Nanobody mutations at a helix and strand surface of a bacterial DsrE family protein

The surface that the nanobody covered on its target, a bacterial DsrE family protein, comprised part of a helix, neighbouring strands and their connecting loops. Every effect on binding described here was predicted by computer, as was every structure, and none was measured.

Target sequence: MSVLGKKLGILLSTPPAHPNFNHALRLAETALAKGVQVFLYCIDEAVAGVEQPRVQQLQARGVKLFACAYAARRRSLALEDHAVLAGLSVVSELVAGTDRFVSFN

Starting nanobody: QVQLVESGGALVQPGGSLRLSCAASGFISRFLDARWYRQAPGKEREWVAGMNLRTSLISYEDSVKGRFTISRDDARNTVYLQMNSLKPEDTAVYYCNVDRFFDYWGQGTQVTVSS

Predicted complex (target, then binder):
Amino acid sequence: MSVLGKKLGILLSTPPAHPNFNHALRLAETALAKGVQVFLYCIDEAVAGVEQPRVQQLQARGVKLFACAYAARRRSLALEDHAVLAGLSVVSELVAGTDRFVSFN
Amino acid sequence: QVQLVESGGALVQPGGSLRLSCAASGFISRFLDARWYRQAPGKEREWVAGMNLRTSLISYEDSVKGRFTISRDDARNTVYLQMNSLKPEDTAVYYCNVDRFFDYWGQGTQVTVSS
Repeated sequence: MSVLGKKLGILLSTPPAHPNFNHALRLAETALAKGVQVFLYCIDEAVAGVEQPRVQQLQARGVKLFACAYAARRRSLALEDHAVLAGLSVVSELVAGTDRFVSFN
Repeated sequence: QVQLVESGGALVQPGGSLRLSCAASGFISRFLDARWYRQAPGKEREWVAGMNLRTSLISYEDSVKGRFTISRDDARNTVYLQMNSLKPEDTAVYYCNVDRFFDYWGQGTQVTVSS
């Protein structure tokens, strides 16, 4: 990781079966390979994919992984060991605190 | 606040082994992830291995798979990197990282693999 690494924020709302779920993960993988600091926030239907091995491996590789606490609770998902549970106010922090922000809906 | 201290770096010959330690000043179970990175002179820091401290899911960078093993000892608040079959290209300063809401980094420990 370089001293001047860039920060990329990714907001993901689609379920694992949606093509945009795969596209968001591919972006995260490519950004990591280039030394970018990646923040991935799963909301709405995307919380169903947080436990997938591919997503958890991205977290192990240094992705900062957030999951919407409300969306997880509504779906009876216990994600506190798999991601940082957060509210939607974190989205504004990611927009303000990253060099690039991308949403996959 | 948590401090991390890496240790175990040394000069070893190719084919040798080392075990790196990352001792935390607080409970490592409070974090979600522990990771090892390395940085060779003139190169960018690169990820080596990572572990979810809650689920124990582990992942490795391709060039170290089968040679390096990440592990932890919760009682000692320590994360380890066992490095076997060391190669000259493994020469670097190795850093540990723990993460959840805030991430913390150690100062690094030098590993040199040379004849």

Residues are numbered sequentially along each chain, without an antibody numbering scheme. All mutations were in the binder, and each variant was built on and compared with the current lead, initially the starting nanobody.

The first variant, R54W/D99V, replaced Arg54 in CDR2 and Asp99 in CDR3, which formed salt bridges with target Asp81 and Lys64, respectively. Its predicted binding was far worse than that of the current lead. No reliable complex emerged, perhaps because two charge pairs were lost at once, although the mutations could not be judged separately.

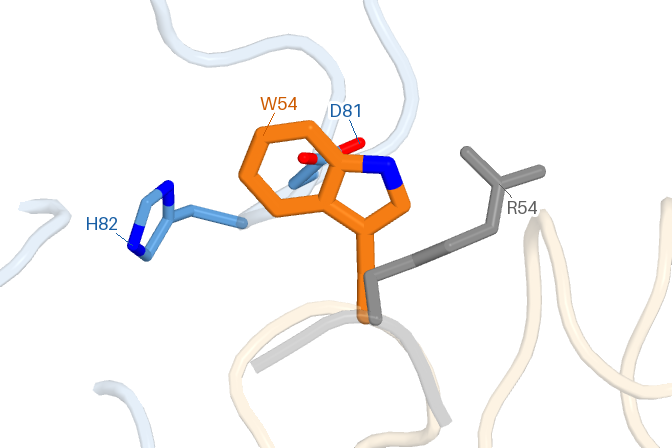
R54W overlaid on the earlier pose near target Asp81 and His82, with the old side chain gray, the new orange and target residues blue. Here and below, any dashes link polar atoms that lie close in one sampled model; the text counts only contacts that most of the models share.

G50L added a side chain at Gly50 in CDR2, which grazed target Ala60. This mutation sharply worsened modelled binding. The binder had no dependable placement, suggesting too little room for leucine beside the helix.

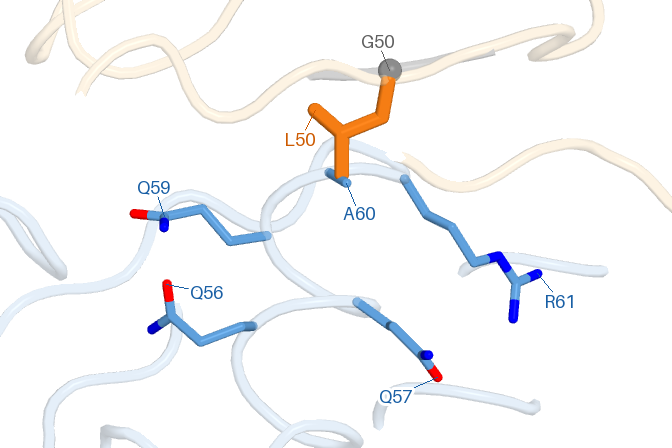
G50L overlaid on the earlier pose near target Gln59, Ala60 and Arg61.

D33E/R35T altered CDR1, where Asp33 rested against target Gln59 and Arg35 hydrogen-bonded to the target backbone at Gln59 and Ala60 while touching Gly62. The predicted result was much poorer binding. The complex was left uncertain. Threonine was probably too short to reach that backbone, but Glu33 may also have contributed.

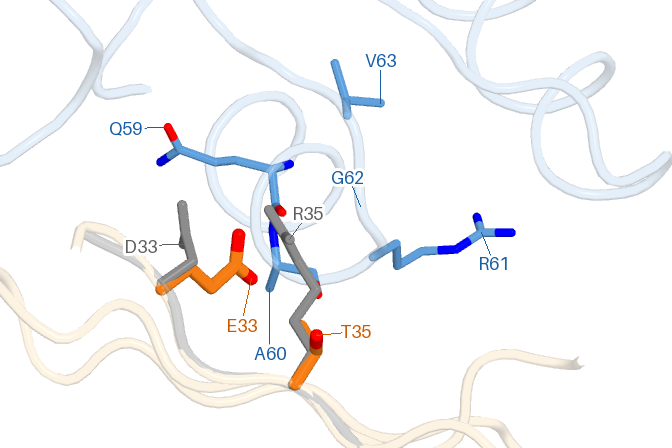
D33E/R35T overlaid on the earlier pose near target Gln59, Ala60 and Gly62.

R54K/F101W changed Arg54, the partner of target Asp81, and Phe101 in CDR3, which touched target Val84 and hydrogen-bonded through its backbone to target Lys64. The variant was predicted to outbind the current lead and replaced it. Lys54 still touched Asp81, without the salt bridge. Trp101 kept the backbone bond and spread across target Phe66, Val84 and Val90, while binder Arg100 gained a hydrogen bond to the backbone of target Glu80. Wider hydrophobic coverage was a plausible cause, though neither mutation was tested alone.

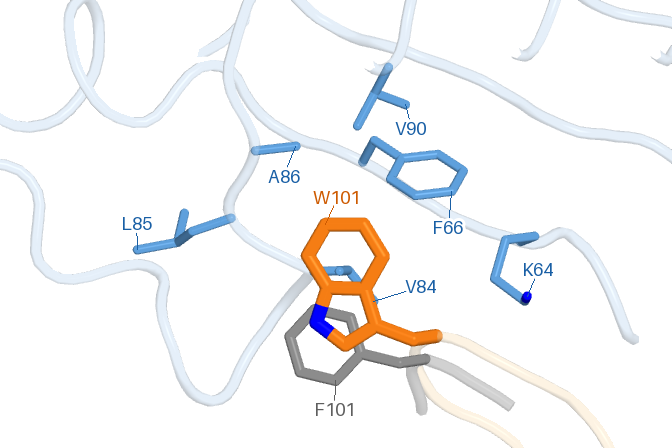
F101W with target Lys64, Phe66, Val84 and Val90.

L32Y enlarged Leu32 in CDR1, which lay against target Gln59, Asp81 and Ala83. Applied to the current lead, it strongly disfavored computed binding. No trustworthy arrangement was found, and the space between helix and loop may have been too tight for tyrosine.

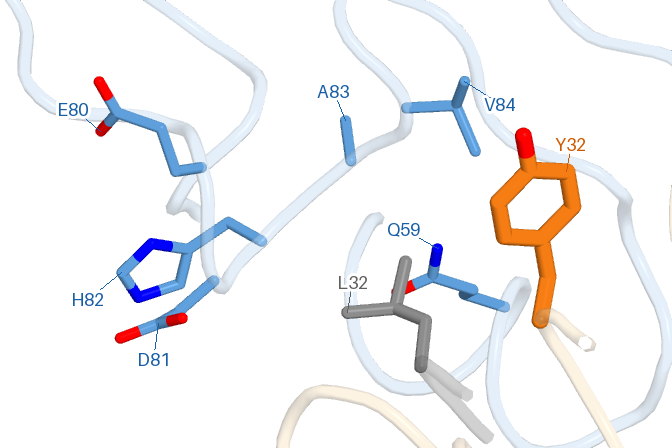
L32Y with target Gln59, Asp81 and Ala83.

D99I/R100F replaced Asp99, salt-bridged to target Lys64, and its CDR3 neighbour Arg100, which hydrogen-bonded to target Lys64 and Glu80. Binding was expected to fall far below that of the current lead. The binding mode was unresolved, possibly because two hydrophobic side chains suited this charged patch poorly.

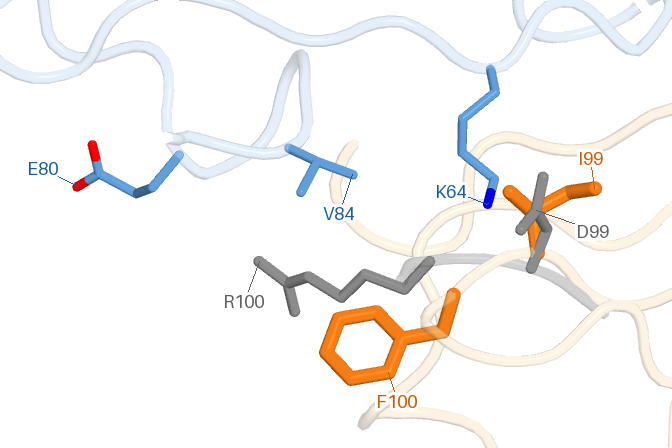
D99I/R100F overlaid on the earlier pose near target Lys64, Glu80 and Val84.

D99E lengthened by one methylene the side chain that paired with target Lys64. The mutation greatly weakened predicted binding. No convincing complex formed even though the charge was retained, which suggested that size or geometry constrained this position.

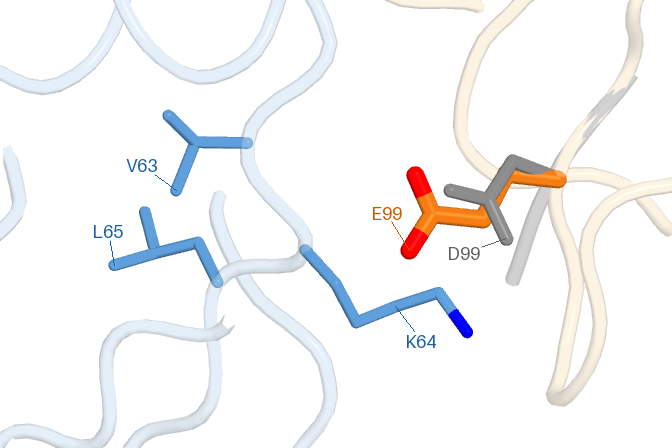
D99E overlaid on the earlier pose near target Val63, Lys64 and Leu65.

L32S/D103Y changed Leu32, set among target Gln59, Asp81 and Ala83, and Asp103 in CDR3, which only brushed target Gln37 and Lys64. The calculation gave much poorer binding. The binder could not be placed with certainty. Serine may have underfilled the leucine site, or tyrosine may have been unsuitable near Lys64.

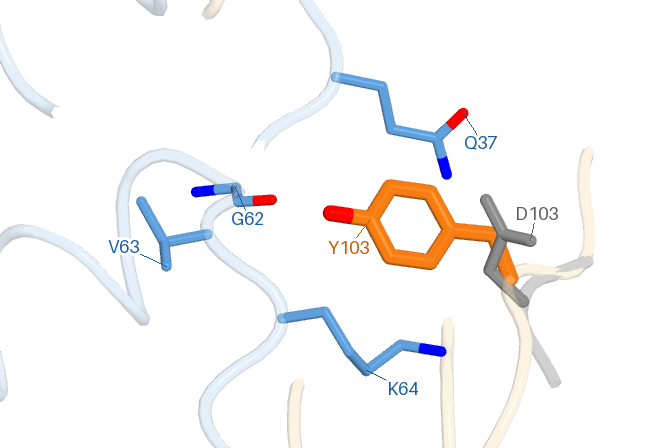
D103Y overlaid on the earlier pose near target Gln37 and Lys64.

N52Y/K54L altered two CDR2 contacts with target Asp81, the hydrogen bond from Asn52 to its backbone and the touch of Lys54. In the model, this variant fell far short of the current lead. It lacked a credible orientation, perhaps because bulkier or less polar residues were a poor match for the acidic loop.

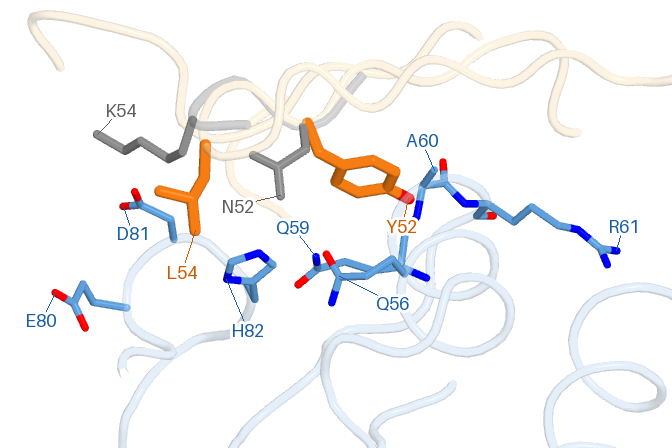
N52Y/K54L overlaid on the earlier pose near target Glu80, Asp81 and His82.

L57F placed an aromatic ring at Leu57 in CDR2, which made only glancing contact with target Gln56 and Ala60. It strongly favored predicted binding, and the variant became the current lead. Phe57 lay across target Pro53, Gln56, Gln57 and Ala60, and binder Ser59 gained a hydrogen bond to target Gln57. The broad ring probably covered helix surface that leucine had scarcely reached.

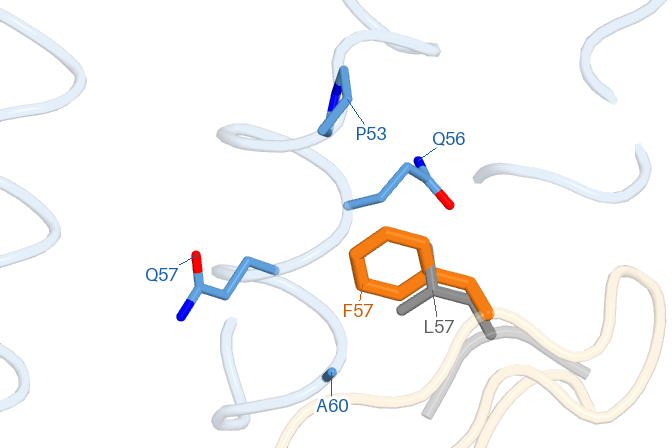
L57F with target Pro53, Gln56, Gln57 and Ala60.

R35F replaced Arg35, which bonded to the target backbone at Gln59 and Ala60. Modelled binding was far worse than that of the current lead. No well-defined complex was obtained. Phenylalanine, like threonine earlier, presumably could not reproduce the long reach of arginine to backbone carbonyls at the end of the helix.

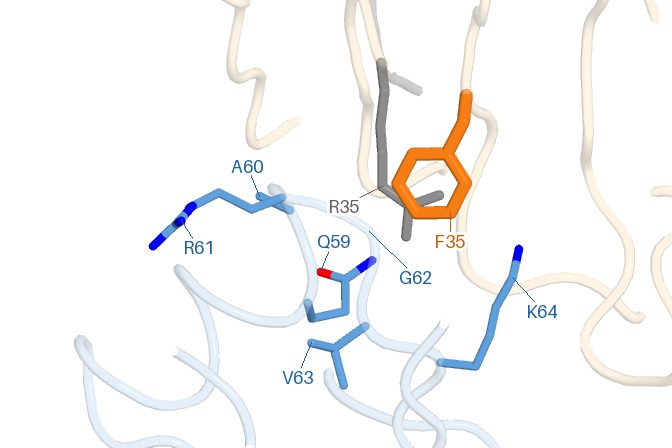
R35F with target Gln59, Ala60 and Gly62.

D33R/F102M changed Asp33, beside target Gln59, and Phe102 in CDR3, which had no lasting target contact. The pair worsened predicted binding. Arg33 hydrogen-bonded to Gln59 but brought a positive charge near target Lys64, which Met102 just skimmed. Binder Asn52 gained a hydrogen bond to target Gln56, and binder Asp103 a salt bridge to Lys64. However, binder Asp99 lost its packing against Lys64, and binder Arg100 its bond to target Glu80. Repulsion may have outweighed the gains, although Met102 could share responsibility.

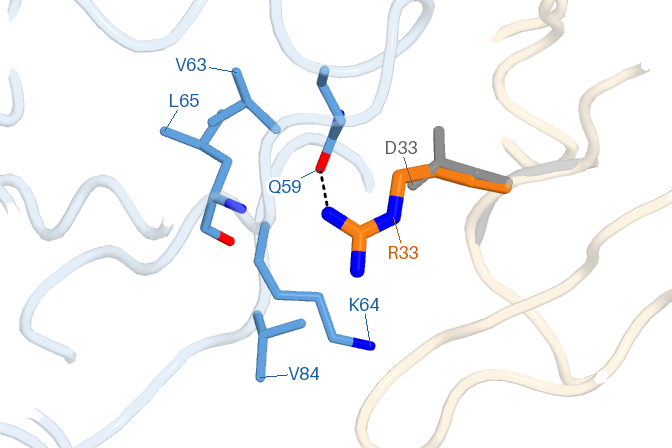
D33R with target Gln59 and Lys64.

G50I introduced a branched side chain at Gly50, close to target Ala60. The computed outcome was much poorer binding. As with leucine, no reliable placement resulted, strengthening the inference that this site had little spare room.

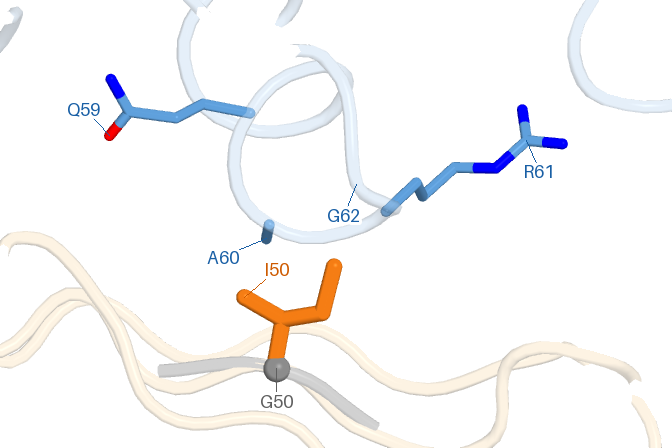
G50I overlaid on the earlier pose near target Gln59, Ala60 and Arg61.

D33M removed the charge of Asp33, which rested on target Gln59. The variant was predicted to outperform the current lead and was carried forward. Met33 touched both Gln59 and Ala60 of the target, while framework Glu44 lost contact with target Leu4. A flexible, neutral side chain probably settled against the helix more easily, without bringing a like charge near target Lys64 as arginine had.

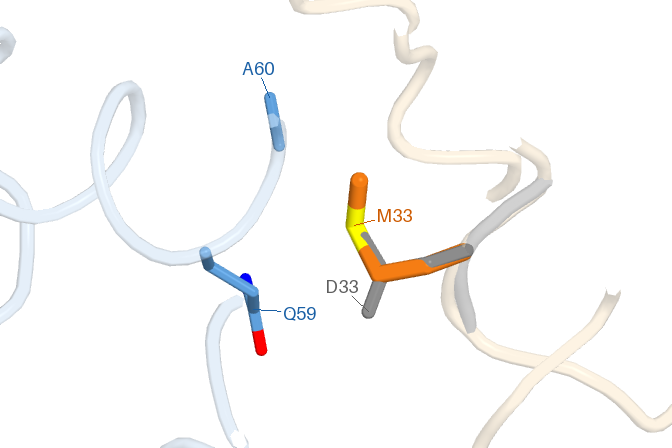
D33M with target Gln59 and Ala60.

R100P replaced Arg100, which bonded through its backbone to target Lys64 and also to the backbone of target Glu80. It strongly disfavored modelled binding. Pro100 made neither bond and merely grazed Lys64. In the binder, Trp101 lost its backbone bond to Lys64 and its contact with target Ala86, Asp99 lost its packing on Lys64, and Arg35 gained a bond to the backbone of target Val63 but approached the like charge of Lys64. Proline, rigid and lacking an amide hydrogen, likely disrupted the pairing of CDR3 with the target strand.

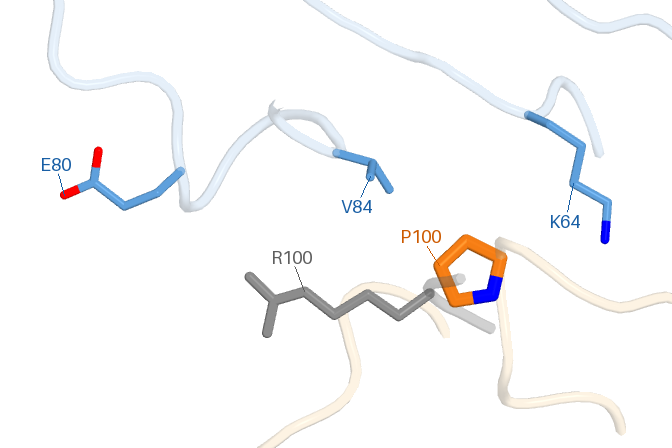
R100P with target Lys64, Glu80 and Val84.

D99S shortened Asp99 and removed the charge that paired with target Lys64. Predicted binding was on par with that of the current lead, which was retained. Ser99 had only marginal contact with Lys64, but binder Asp103 took over the salt bridge and binder Glu44 regained target Leu4. This apparent compensation suggested that a compact residue at position 99 mattered more than its charge, consistent with the earlier variants carrying glutamate, valine or isoleucine.

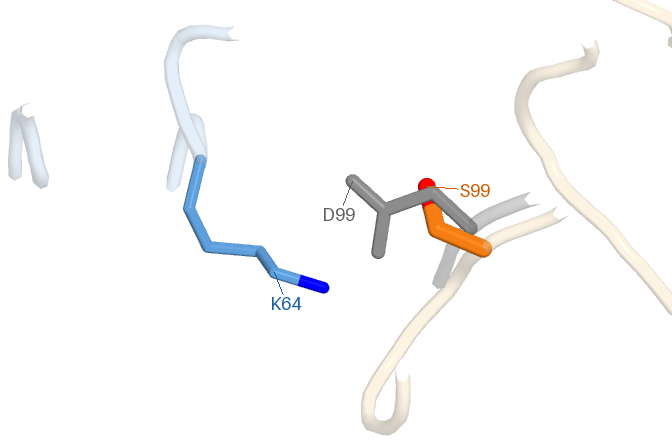
D99S with target Lys64.

The best design overall carried D33M/R54K/L57F/F101W. It had a confidently modelled interface and was predicted to bind far better than the starting nanobody.

Final nanobody: QVQLVESGGALVQPGGSLRLSCAASGFISRFLMARWYRQAPGKEREWVAGMNLKTSFISYEDSVKGRFTISRDDARNTVYLQMNSLKPEDTAVYYCNVDRWFDYWGQGTQVTVSS

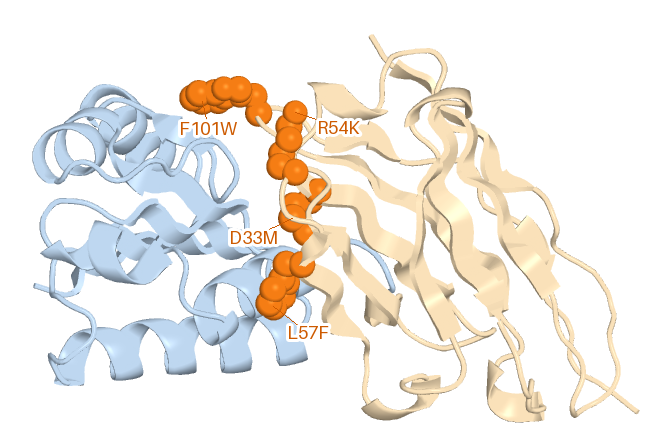
The final complex, with the target pale blue, the binder pale orange and side chains that differ from the start as orange spheres.

On this target, the predictions favored broader nonpolar coverage around a preserved set of backbone hydrogen bonds. Along the target helix, they favored binder Phe57 over Pro53 to Ala60, neutral Met33 against Gln59 and Ala60, and Arg35 reaching the backbone, alongside framework Trp47, which was never varied. On the target strands, they favored a CDR3 able to bond to Lys64 through the backbones of Arg100 and Trp101, a compact residue at position 99, and a nearby acid to pair with that lysine. With less certainty, because they came from paired mutations, they supported binder Trp101 over the hydrophobic patch around target Val84, and polar binder residues at 52 and 54 facing target Asp81. The changes to avoid in the binder were bulk at Gly50, proline at 100, glutamate at 99, loss of Arg35, tyrosine in place of Leu32 and, tentatively, extra positive charge near target Lys64.